# Reading substitutions in a minibinder against a Pseudomonas DUF1353 protein

The target, a DUF1353 domain-containing protein from Pseudomonas: MPFRSDLIVKAVNGSPLWDLVRPLFFVTANGRPVTVPAGYRTDLASVPRPVWWLVPRDDEMARRPAVVHDYIYTNLTRKFTKAEADLVFYQALQEEGMHKPLAWLMYSAVRIGGRGNWSA

The starting minibinder, 78 residues long: DNGWTIFAYMILDSDGDYLNAAINVKETKDELKRKFDRVVDSAESSGSDDEYYRLVLFYYNPYTDDYTYEIFIRRRKQ

Nothing was assayed; every structure and every effect on binding is a model's prediction.

The site joined a target loop, R49 to L54, with a helical surface that included K100, P101, W104, L105, S108, R111 and I112. The binder met both with its β-strands and a loop. Each candidate carried substitutions in the binder and was compared with the reference, the best design up to that point.

## 1. L12->P

L12, in strand 1, lay against target P50. With L12->P applied, predicted binding persisted essentially unchanged, and the starting design remained the reference. Proline only grazed target I112, but binder F7 and F58 gained aromatic contacts, which may have compensated.

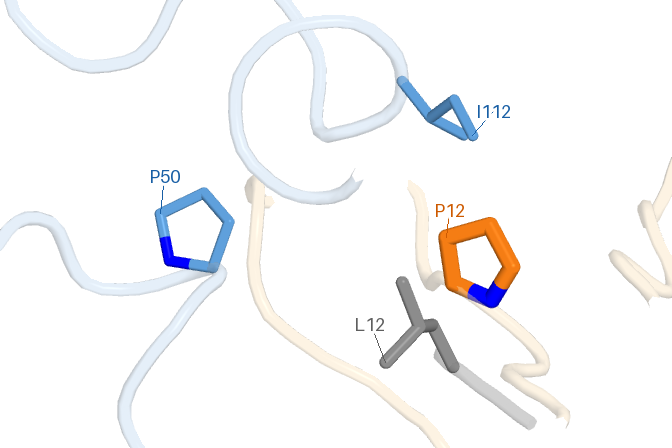
L12->P near target P50 and I112, with the old side chain gray, the new one orange and target residues blue. Dashes in these pictures mark polar contacts in a single prediction; the text counts only contacts that most of the models share.

## 2. N20->K

N20, in strand 2, had no lasting contact with the target. Taken alone, N20->K was predicted to tighten binding, and the candidate became the reference. Lysine made no lasting contact either. Binder F7 reached target W104, and binder M10 moved from target P50 to A109 and I112, but these shifts did not clearly explain the gain.

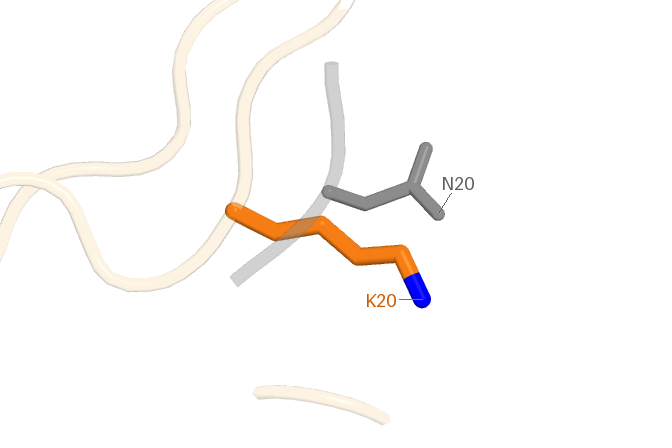
N20->K, with no target residue close enough to draw.

## 3. A8->W/L12->N/Y18->F/T68->Q

In strand 1, A8 rested on target L105 and L12 grazed I112. Loop residue Y18 lay on target W52 and W53, while T68 in strand 4 brushed W104. The set was predicted to be highly unfavorable for binding and was discarded. No reliable complex emerged. Tryptophan may have crowded the space alanine occupied, though any of the substitutions could have contributed.

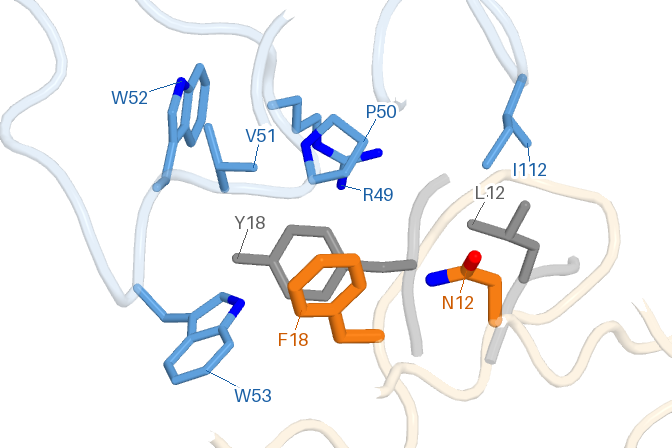
Y18->F and L12->N beside target R49 to W53 and I112.

## 4. K26->T/F58->N

K26 sat in a loop, out of steady contact. F58, in strand 3, packed against target W53, W104, L105, S108 and I112. The variant probably bound more strongly, according to the model, and became the reference.

T26 also stayed clear. N58 hydrogen-bonded to target W104 and S108 while still packing against W104 and L105. An amide can pair with an indole NH and a serine hydroxyl as a phenyl ring cannot, which suggested a reason, although this pair alone could not assign credit.

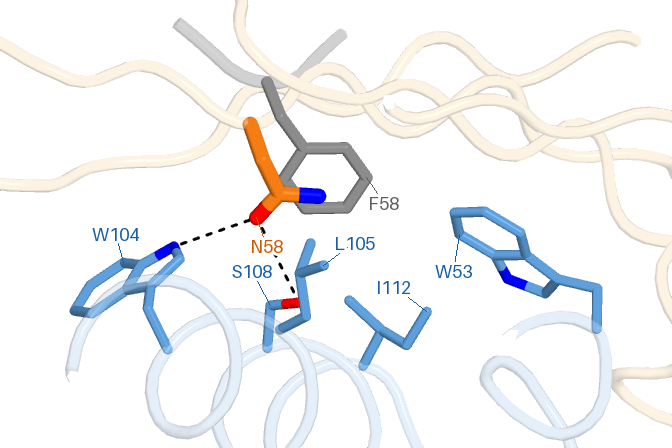
F58->N among target W53, W104, L105, S108 and I112.

## 5. K77->R

K77, near the binder's C-terminus, did not engage the target. What K77->R did, basically, was leave predicted binding as it was, so the reference stood. Arginine kept the positive charge and also made no steady contact. Binder I23 lost its packing on target L54 at no evident cost.

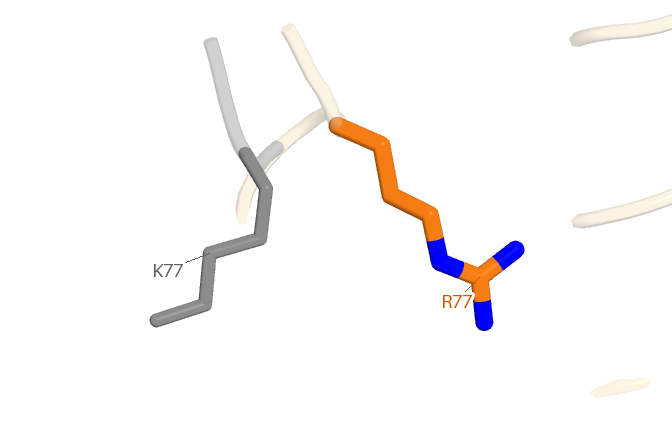
K77->R, with no target residue within drawing range.

## 6. D17->W/A22->L/R54->Y/Y67->R

Loop residue D17 formed a salt bridge with target R49, and A22 in strand 2 grazed W53. Binder R54, in strand 3, hydrogen-bonded to the backbone of target I112; Y67, in strand 4, covered target K100, P101 and W104.

The variant was predicted to bind far less avidly and was dropped. The model could not place it with confidence. Trading an aromatic ring for a positive charge beside target K100 was one plausible cause among several.

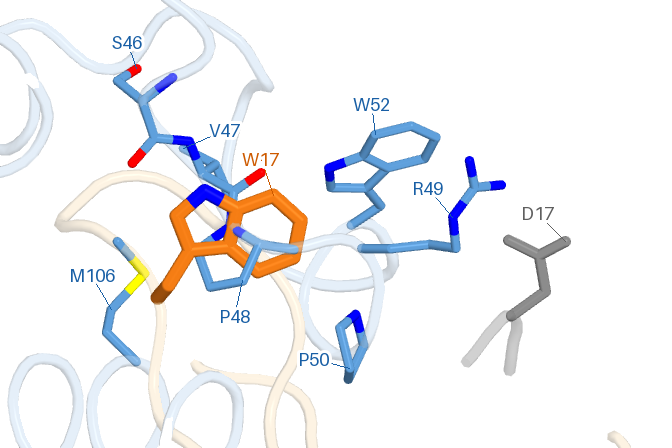
D17->W on the reference pose, near target S46 to P50, W52 and M106.

## 7. F7->M/M10->F/D17->E/Y69->R

In strand 1, F7 packed against target P101, W104 and L105, and M10 against P50 and W53. D17 paired with target R49, and Y69 in strand 4 lay over S108, R111 and I112. With these substitutions, binding was expected to weaken, and the reference was kept.

The pose shifted. M7 missed target W104, F10 moved to S108 and A109, and E17 lost the salt bridge. R69 touched target W104 and I112 and hydrogen-bonded to S108, but binder N58 lost its bond to W104. The new contacts apparently could not replace the old.

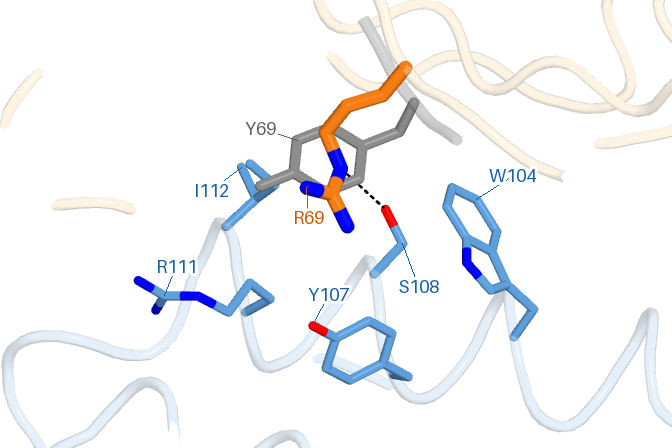
Y69->R beside target W104, Y107, S108, R111 and I112.

## 8. L12->M/G16->A/D17->E/D65->N

L12 touched target P50, and loop residue G16 brushed R49 and P50. D17 and strand 4's D65 formed salt bridges with target R49 and K100, respectively. Taken together, the substitutions were predicted to loosen binding greatly and were set aside. No dependable pose was found. Although each looked conservative, asparagine removed a charge pairing and alanine may have strained a glycine turn.

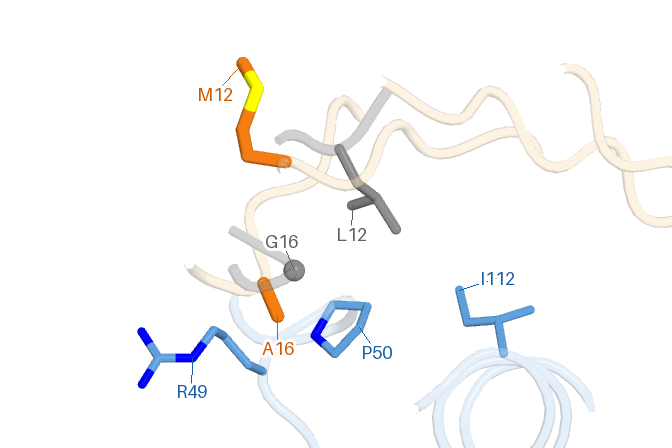
G16->A and L12->M on the reference pose, near target R49, P50 and I112.

## 9. N58->F

N58 hydrogen-bonded to target W104 and S108 and packed against W104 and L105. N58->F was computed to be strongly unfavorable for binding, so asparagine stayed.

Phenylalanine packed against target L105 and S108 but made no hydrogen bonds, and binder F7, Y69 and I71 each lost some packing. Because T26 was retained, this reversal isolated position 58 and pointed to asparagine as the source of the gain in candidate 4.

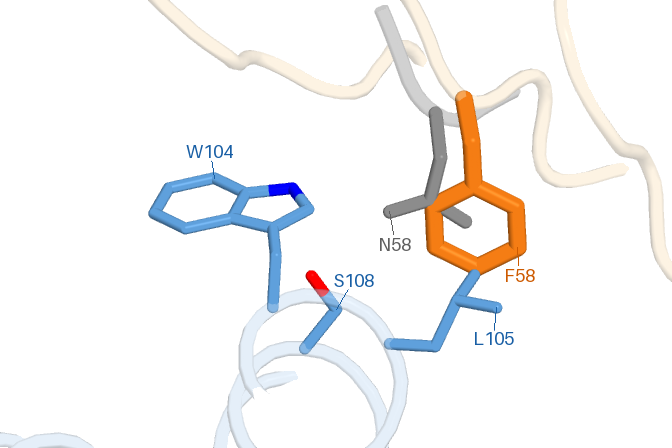
N58->F beside target W104, L105 and S108.

## 10. E27->D/K77->R

Neither loop residue, E27 or K77, held a contact with the target. The variant probably bound about as strongly in the model, leaving the reference in place. Both replacements kept their charge and stayed off the interface. Added packing, from binder Y18 on target W52 and binder V56 on target I112, brought no clear benefit.

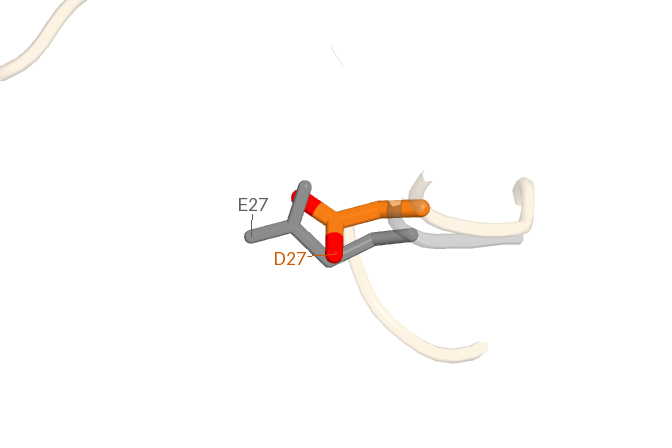
E27->D, with no target residue near enough to show.

## 11. F7->W/G16->I/T68->I/I71->H

F7 lay against target P101, W104 and L105, while G16 skimmed R49 and P50. In strand 4, T68 brushed target W104 and I71 packed against I112. What this set did was reduce predicted binding sharply, and it was rejected. No credible pose remained to inspect. Extra bulk at positions 7 and 16, or a more polar residue at 71, could each have been responsible.

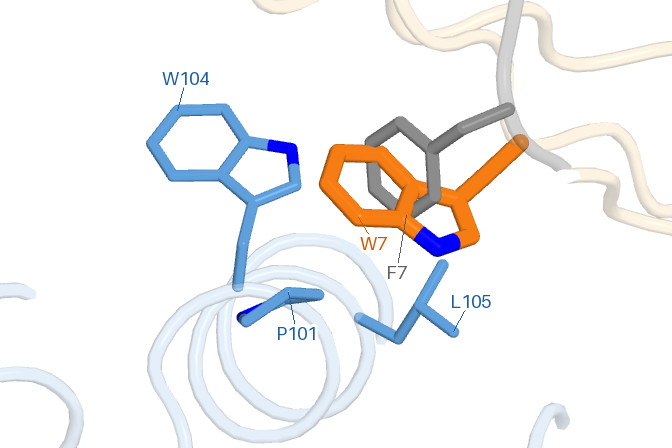
F7->W on the reference pose, beside target P101, W104 and L105.

## 12. Y9->I/L12->F

In strand 1, Y9 grazed target W53 and L12 rested on P50. The variant was predicted to bind less avidly than the reference and was not kept.

The binder settled differently, with I9 out of contact and F12 on target A109 and I112. Binder M10 left target P50 and W53, and the D17 salt bridge broke. Strand 1 seemed to have traded the target's loop for its helix, though neither substitution could be singled out.

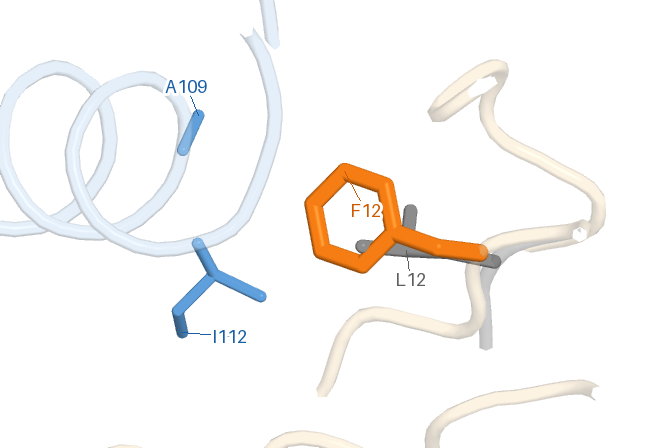
L12->F near target A109 and I112, with the old binder laid onto the new pose.

## 13. A8->K/M10->I

A8 sat against target L105, and M10 against P50 and W53. With both substitutions applied, binding was expected to weaken severely, so the reference held. The model found no convincing arrangement. As in candidate 3, a large residue had replaced A8, hinting at limited room, but β-branched isoleucine might also have lacked methionine's flexible reach.

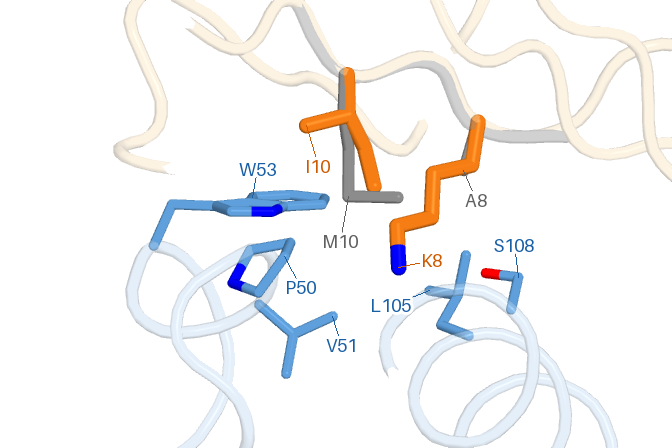
M10->I and A8->K on the reference pose, near target P50, V51, W53, L105 and S108.

## 14. D17->L/A21->G/I23->K/K77->R

D17 paired with target R49. In strand 2, A21 packed against target W53 and I23 against W53 and L54; K77 made no steady contact. Taken together, these substitutions were predicted to tighten binding, and all passed into the new reference.

L17 gave up the salt bridge and packed against target W52, as binder Y18 now did too. G21 only brushed target W53, K23 kept contact with L54, and R77 stayed clear. Nonpolar cover for the tryptophan may have outweighed an exposed charge pair. K77->R had looked neutral alone, but the other substitutions were never separated.

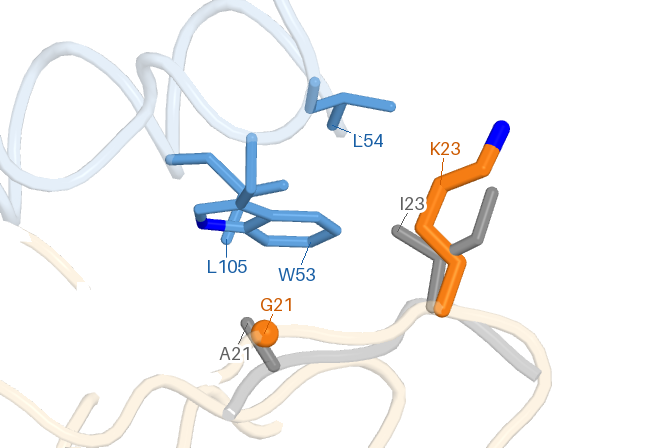
I23->K and A21->G beside target W53, L54 and L105.

## 15. F7->L

F7 still spanned target P101, W104 and L105. F7->L was predicted to be unfavorable for binding, and phenylalanine was retained. Leucine kept target P101 and L105 but missed W104, just as methionine had. Binder M10 and L12 also left target P50, and binder L17 left W52. The ring probably offered a reach that these aliphatic chains lacked.

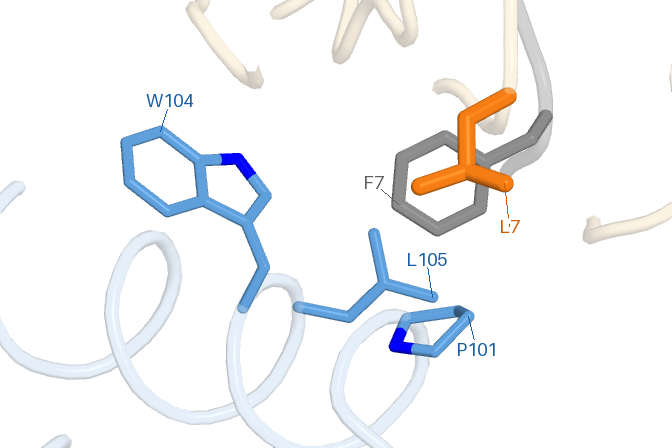
F7->L beside target P101, W104 and L105.

## 16. T68->D

T68, in strand 4, made only glancing contact with target W104. The T68->D variant probably bound about as strongly, by prediction, and was not adopted. D68 formed a backbone hydrogen bond to target W104. Threonine had done the same in the starting design, so that bond likely owed little to the side chain.

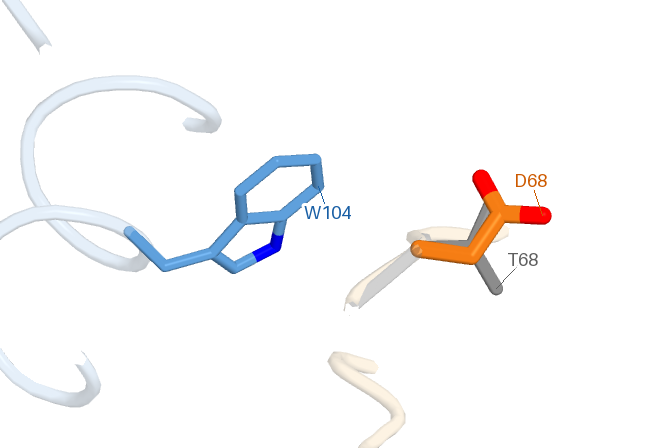
T68->D next to target W104.

## 17. L12->R

L12 rested on target P50. What L12->R did was cut predicted binding drastically, and leucine stayed. No trustworthy pose was obtained. Since proline had been tolerated here earlier, leucine itself seemed dispensable; more likely, a long, charged chain suited this nonpolar spot poorly, perhaps also being repelled by target R49.

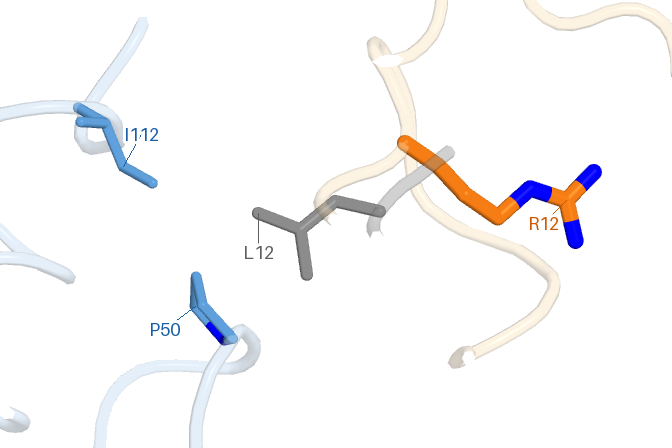
L12->R on the reference pose, near target P50 and I112.

## What the predictions favored

The best design was candidate 14: DNGWTIFAYMILDSDGLYLKGAKNVTETKDELKRKFDRVVDSAESSGSDDEYYRLVLNYYNPYTDDYTYEIFIRRRRQ

It carried D17->L/N20->K/A21->G/I23->K/K26->T/F58->N/K77->R and was predicted to bind far better than the start, with a confidently modelled interface.

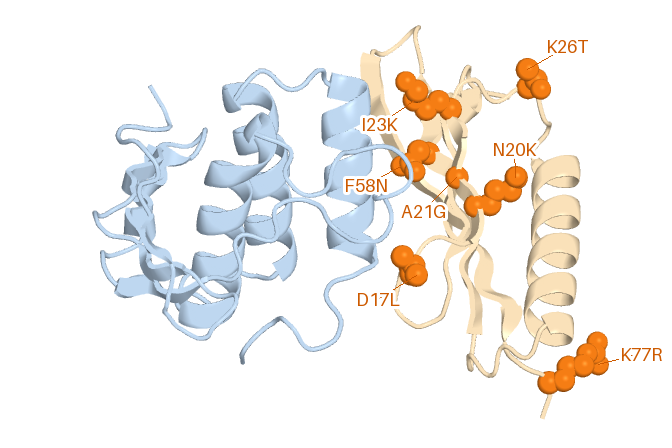
The final complex, with the target pale blue, the binder pale orange and side chains that differ from the start as orange spheres.

On the target's helical surface, the predictions most clearly favored asparagine at binder position 58, hydrogen-bonding to target W104 and S108, and phenylalanine at 7, spanning target P101, W104 and L105. Around them, binder A8 fitted against target L105, binder Y67 and Y69 supplied aromatic cover, and binder V56 and I71 met target I112. Binder D65 paired with target K100, and binder R54 bonded to the backbone of target I112. These supporting residues were never varied alone.

Along the target's loop, the favored contacts were mainly nonpolar: binder M10 and L12 on target P50, binder L17 and Y18 on target W52, with Y18 also on W53, and binder K23 on target L54. The salt bridge to target R49 proved dispensable in that combination. Lysine at binder position 20 was favored for reasons the contacts left unclear.

The predictions argued against phenylalanine at binder position 58, leucine at 7 and arginine at 12. More tentatively, they discouraged large residues at 8, replacing G16, and changes that drew strand 1 away from the target's loop.